Interviewer: We start with a 65-residue minibinder against the probable chemoreceptor glutamine deamidase CheD from Desulfovibrionaceae.

The target sequence is: MPQNQSDIRRVFLHTGDAYLGVKPTIVSTVLGSCVAISMFSPRKRQGIICHAFLPSRAEIKDVNEPSIQICRYVDTAVDHLLKSMRRLGVRKNELEVKLFGGATGLSYSQVRPSCALGIGNRNVDAALENLEAKGLKPVSMDVGGNVGRKLLFCTYSGDVWIKRLEKHMF

The starting binder is: MSEERKRALSASLKRLAKVLAEWGAALATLSGEERKKANAEYRAEQRKIALEIFELMGEEGPQPQ

How does it sit?

Designer: Two helices and a trailing loop lie against a site made largely of strands. The binder's first helix meets target Ile8, Arg10, Ile26, Cys154 and Tyr156, among others. Its second covers target Leu152 and Trp161 and forms salt bridges to Asp159 and Lys163, while its loop reaches target Phe12 and Val30. All the structures and binding changes here are predictions, not measurements.

Interviewer: What does the first mutant, F54L, do?

Designer: Predicted binding is much stronger, so it becomes the current lead. On the binder's second helix, Phe54 lies against target Lys150, Leu151, Leu152, Trp161, Ile162 and Lys163. Leucine keeps all of these and adds a backbone hydrogen bond to Lys150. Binder Glu59 also reaches target Leu165, though a few contacts elsewhere lapse. The smaller hydrophobic side chain probably lets the helix settle more snugly.

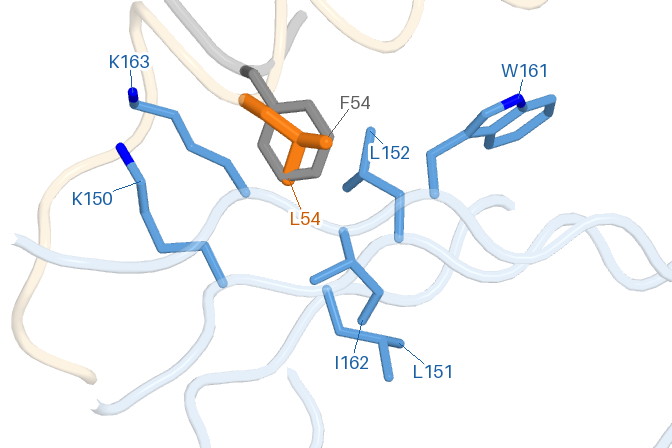
F54L is shown with target Lys150, Leu152, Trp161 and Lys163, the old side chain in gray, the new in orange and the target's residues in blue. These views use one predicted model apiece and draw its polar contacts as dashes; the discussion ignores those that don't recur across predictions.

Interviewer: With Leu54 in place, what about P62F?

Designer: It comes out far behind in the prediction. Pro62, in the binder's loop, rests on target Phe12 and His14. Phenylalanine goes instead to target Lys150, Leu152, Trp161, Ile162 and Lys163, and the binder shifts, with Leu16 leaving target Ile26 and Leu20 leaving Cys154. The ring may be competing for the patch that Leu54 already fills.

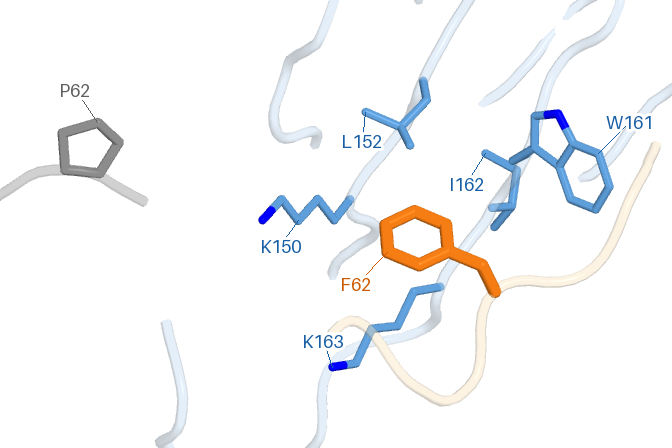
P62F is shown near target Lys150, Leu152 and Trp161, with the old binder laid onto the new pose.

Interviewer: And A21F, in the first helix?

Designer: That is predicted to destabilize the complex badly, and the model finds no convincing placement for the binder. Ala21 touches Met1 at the target's N-terminus. A bulky ring may not fit there, though without a reliable structure that is only an inference.

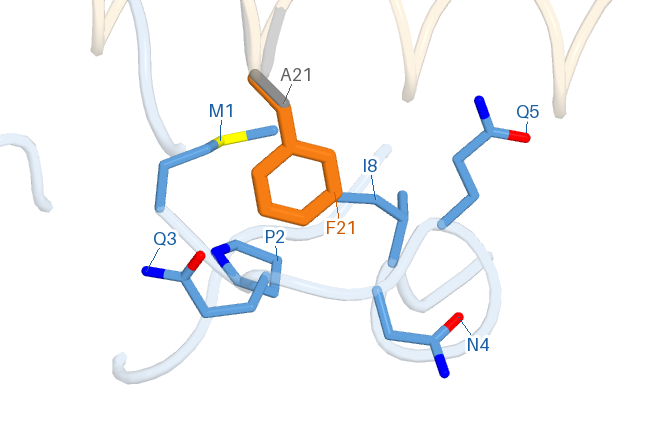
A21F is laid onto the earlier design's pose beside target Met1 through Gln5 and Ile8.

Interviewer: Suppose we combine A21M, R43M and Q46E.

Designer: The mutant is far less likely to bind, by the model, and has no dependable pose. It enlarges Ala21, removes the charge by which Arg43 pairs with target Asp159, and makes Gln46 acidic where it grazes target Asp159 and Trp161. Any of these could hurt, and this mutant cannot separate them.

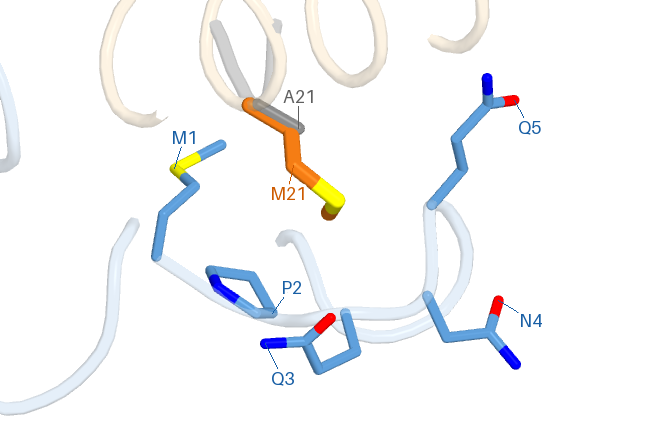
A21M is laid onto the earlier design's pose near target Met1 through Gln5.

Interviewer: What does R43M do alone?

Designer: It is predicted to impair binding severely, again leaving the placement uncertain. Methionine is long and flexible like arginine, but cannot form the second helix's salt bridge to target Asp159. That points to the charge as what matters. This edit could account for the previous result by itself, so the other two remain unjudged.

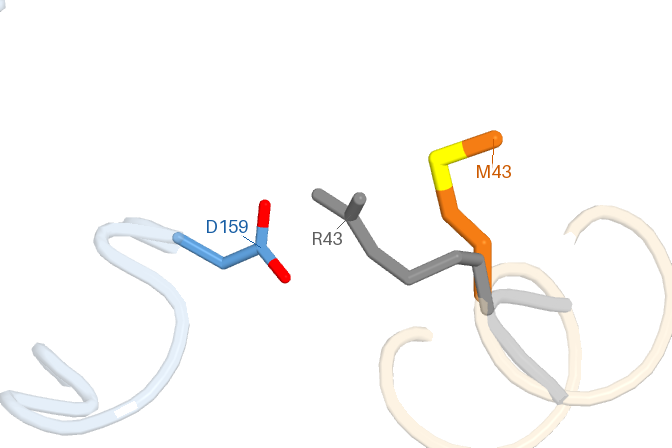
R43M is laid onto the earlier design's pose next to target Asp159.

Interviewer: How do L9V, L13S and K18Y fare together?

Designer: Predicted binding is weaker. All three are in the first helix. Binder position 9 only brushes target Arg10 with either side chain, and position 18 has no lasting contact either way. Leu13 touches target Arg10 and Ile26, whereas serine keeps only Arg10. Losing that hydrophobic contact is a plausible cause, but the edit is not isolated.

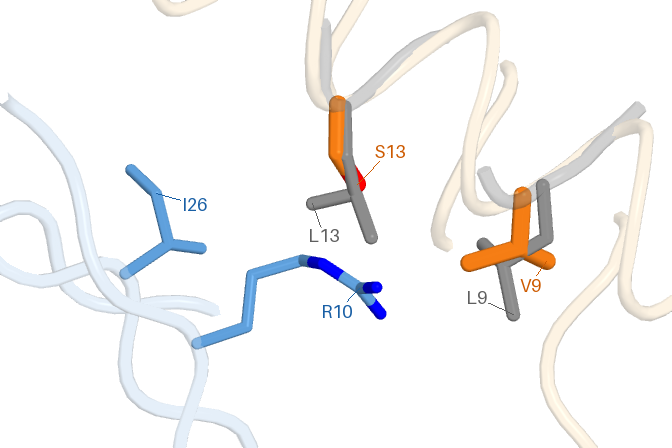
L13S and L9V are shown with target Arg10 and Ile26.

Interviewer: What happens with A50L, I53V and E59I?

Designer: This mutant falls well behind the current lead in the prediction. On the second helix, Ala50 sits against target Trp161, and leucine extends to Leu152 and Cys154 as well. Valine at 53 nearly loses isoleucine's hold on target Leu152. Loop position 59 trades target Leu165 and Met169 for Lys150. The binder shifts, its Leu54 loses the hydrogen bond to Lys150, and its Leu20 leaves Cys154. The new contacts apparently do not repay the disturbed fit, whichever edit causes it.

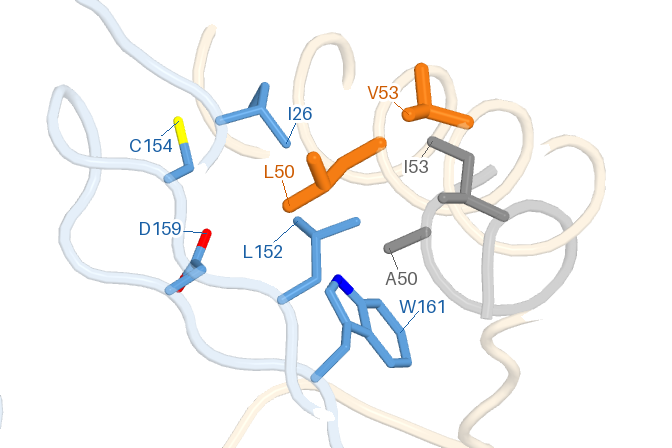
A50L and I53V are shown with target Ile26, Leu152, Cys154, Asp159 and Trp161.

Interviewer: And R47N?

Designer: Predicted binding is essentially unchanged, and the current lead stays. On the second helix, Arg47 lies against target Trp161, while asparagine hydrogen-bonds to it. One interaction seems to substitute for the other, so positive charge looks dispensable at this position.

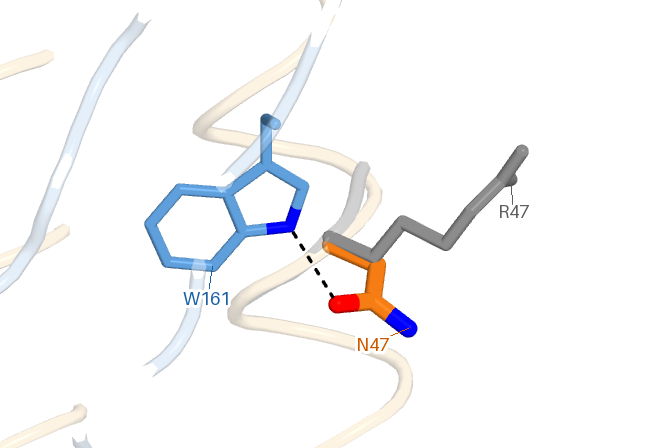
R47N is shown beside target Trp161.

Interviewer: What about A50T on its own?

Designer: It is predicted to destabilize the complex greatly, and no trustworthy pose emerges. Binder Ala50 lies directly against target Trp161. Threonine adds a polar, branched side chain that also suits helices less well. Since the leucine mutant loses ground too, I suspect there is little room here.

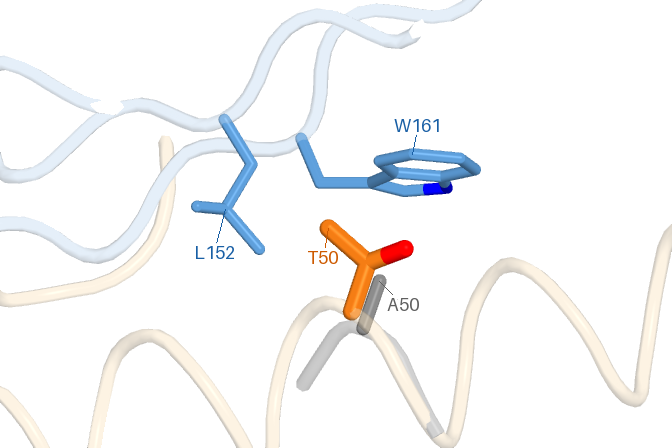
A50T is laid onto the earlier design's pose by target Leu152 and Trp161.

Interviewer: Take L13D, L54E and E59T together.

Designer: By the model, binding becomes far less likely, with no settled position for the binder. Acids replace both Leu13, which touches target Arg10 and Ile26, and Leu54, which sits against Leu152 and Trp161. Binder position 59, beside target Leu165 and Met169, gets shorter. Burying charge is costly, probably even with basic residues nearby, but no single edit can be blamed.

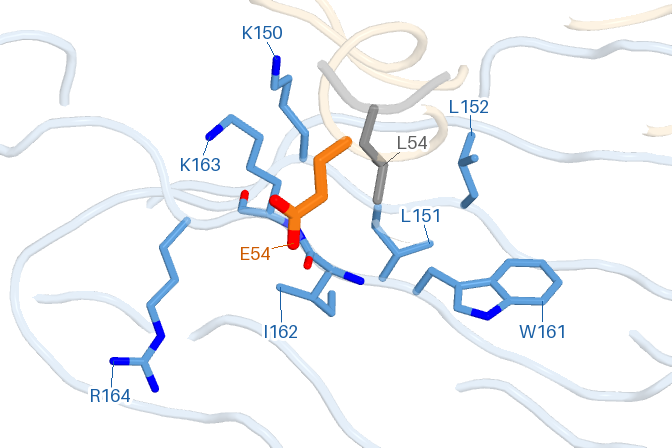
L54E is laid onto the earlier design's pose among target Lys150, Leu152, Trp161 and Lys163.

Interviewer: What does A17G do?

Designer: It is predicted to improve binding and becomes the current lead, carrying Leu54 with it. In the first helix, Ala17 presses on target Ile8, whereas glycine only skims Gln5, Ser6 and Ile8. Glycine usually costs helix stability, so removing the methyl group may relieve crowding against the target's N-terminal stretch. The contacts alone do not establish that.

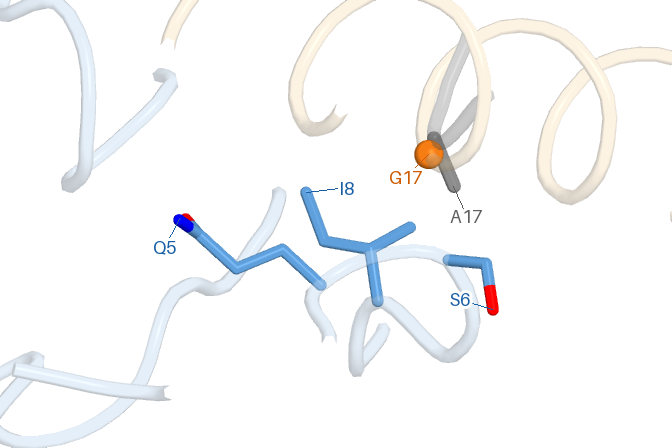
A17G is shown with target Gln5, Ser6 and Ile8.

Interviewer: On that background, how does L20V do?

Designer: Predicted binding is much weaker. Leu20, in the first helix, touches target Cys154. Valine keeps that contact and adds Tyr156, while binder Glu59 loses target Met169. Those changes do not explain so large a drop. Valine's shorter, branched shape may fit less well or weaken the helix.

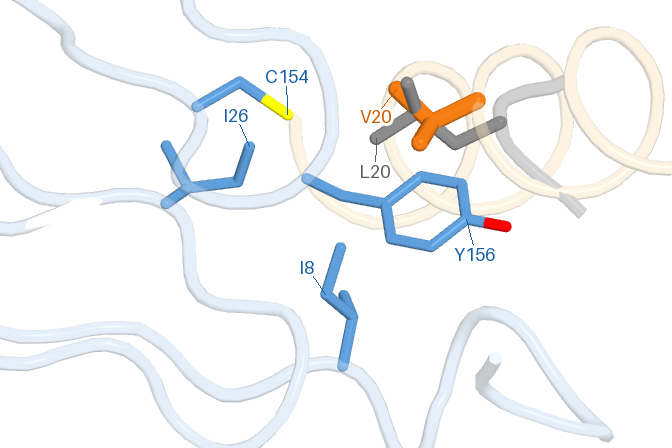
L20V is shown with target Ile8, Ile26, Cys154 and Tyr156.

Interviewer: And L54A?

Designer: That is predicted to impair binding sharply, and the model cannot place the binder with confidence. Alanine presumably leaves a gap where leucine fills the space among target Lys150, Leu152, Trp161 and Lys163. Together with the phenylalanine result, this suggests a preferred size, with leucine the best fit of those tried.

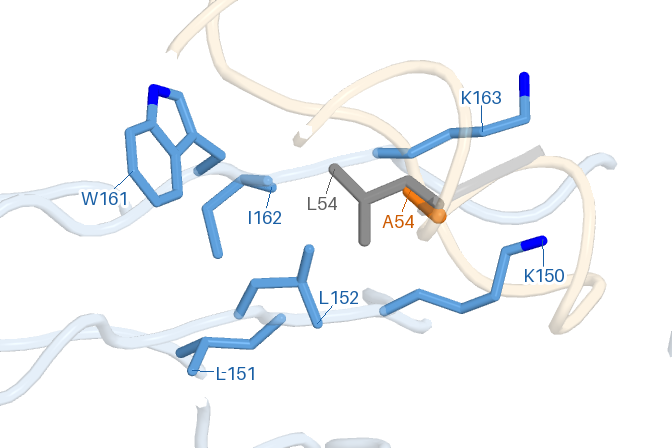
L54A is laid onto the earlier design's pose among target Lys150, Leu152, Trp161 and Lys163.

Interviewer: What about M57I, E60N and Q65N, all in the loop?

Designer: They come out about level in the prediction and are not kept. Binder Met57 touches target Ser28, Lys150 and Leu152; isoleucine retains only Lys150 but makes a backbone hydrogen bond to it. Position 60 gives up its faint contact with target Phe12 and Val30, and position 65 has no persistent partner before or after. These positions seem tolerant, unless gains and losses cancel.

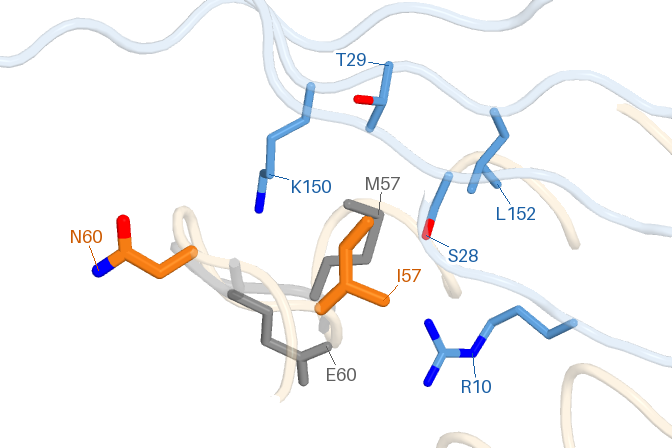
M57I and E60N are shown with target Arg10, Ser28, Thr29, Lys150 and Leu152.

Interviewer: How does the combination of R43A, G58S and E59M fare?

Designer: It comes out far behind in the prediction. Alanine at 43 loses the salt bridge to target Asp159, loop position 58 stops brushing target Lys150, and position 59 leaves Met169. Binder Gln46 gains hydrogen bonds to target Ser157 and Asp159, but Arg47 loses target Trp161 and Leu54 loses Lys163. Given R43M, the missing charge is the likeliest cause, although the loop edits may contribute.

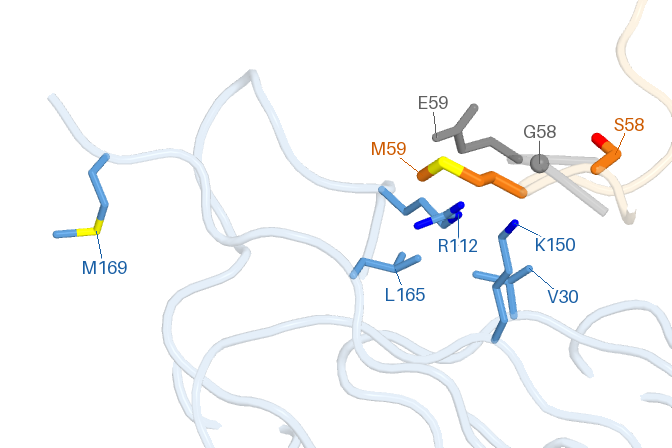
E59M and G58S are shown with target Val30, Arg112, Lys150, Leu165 and Met169.

Interviewer: What does S10D do?

Designer: Predicted binding stays about the same, so the current lead stands. Neither serine nor aspartate at this first-helix position holds a contact with the target. The added charge finds no steady partner in this mutant.

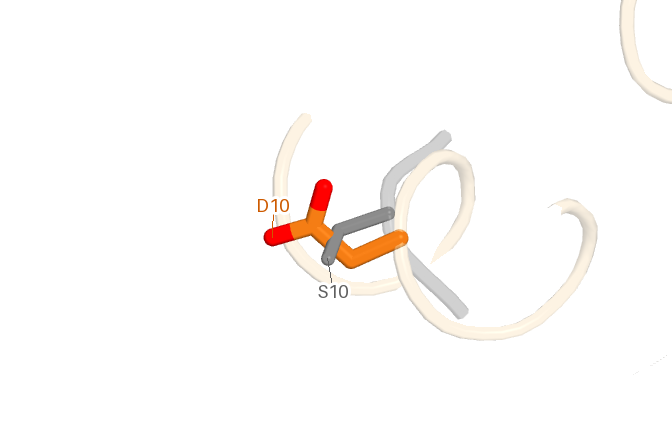
S10D is shown with no target residue close enough to be drawn.

Interviewer: And S10D together with L13Y and R43K?

Designer: That mutant is predicted to stabilize the complex and becomes the current lead. Binder Asp10 now forms a salt bridge with target Arg10. Tyr13 keeps leucine's contacts with target Arg10 and Ile26, and Lys43 preserves the bridge to target Asp159, while binder Met57 loses target Leu152. Because S10D alone changes little, the gain seems to need at least one of its companions. Tyrosine might help position the target's arginine, but the credit cannot be divided.

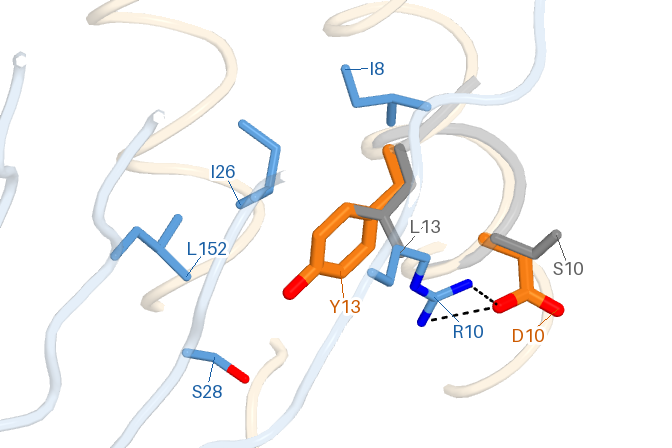
L13Y and S10D are shown with target Ile8, Arg10, Ile26, Ser28 and Leu152.

Interviewer: Which design is best overall?

Designer: That last one, carrying S10D, L13Y, A17G, R43K and F54L. Its predicted binding is far stronger than the starting design's, and its interface is modelled with confidence.

Its sequence is: MSEERKRALDASYKRLGKVLAEWGAALATLSGEERKKANAEYKAEQRKIALEILELMGEEGPQPQ

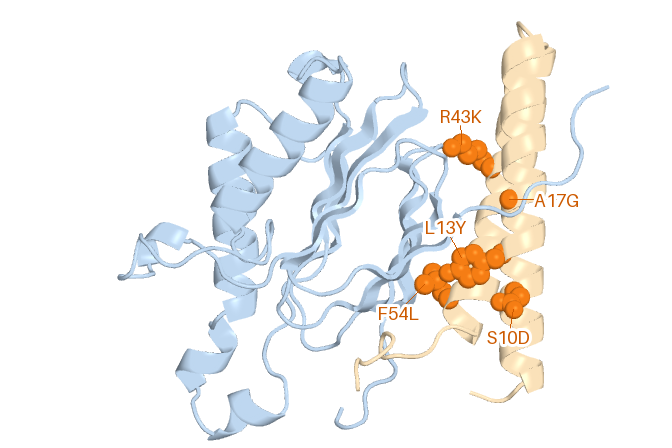
The whole final complex is shown with the target in pale blue, the binder in pale orange and the side chains that differ from the start as orange spheres.

Interviewer: So what does this target want from a binder?

Designer: The predictions favor a snug hydrophobic fit around target Leu152 and Trp161, with leucine at binder position 54, a small alanine at 50 and Ile53 alongside. They favor a positive charge at binder position 43, arginine or lysine, facing target Asp159. Binder Glu55 supplies another salt bridge, to target Lys163, though it is never varied.

On the binder's first helix, they favor leucine at 20 against target Cys154, glycine at 17 near Ile8, and a sizeable side chain at 13 that reaches Ile26. Aspartate at 10 pairs with target Arg10 when Tyr13 and Lys43 accompany it. Binder positions 47, 57, 60 and 65 look more forgiving.

The predictions argue against neutralizing binder position 43, enlarging 21 or 50, shrinking the leucines at 20 and 54, or replacing Pro62 with phenylalanine. Extra contacts are no guarantee of stronger predicted binding, especially when they come with a shift away from the existing fit.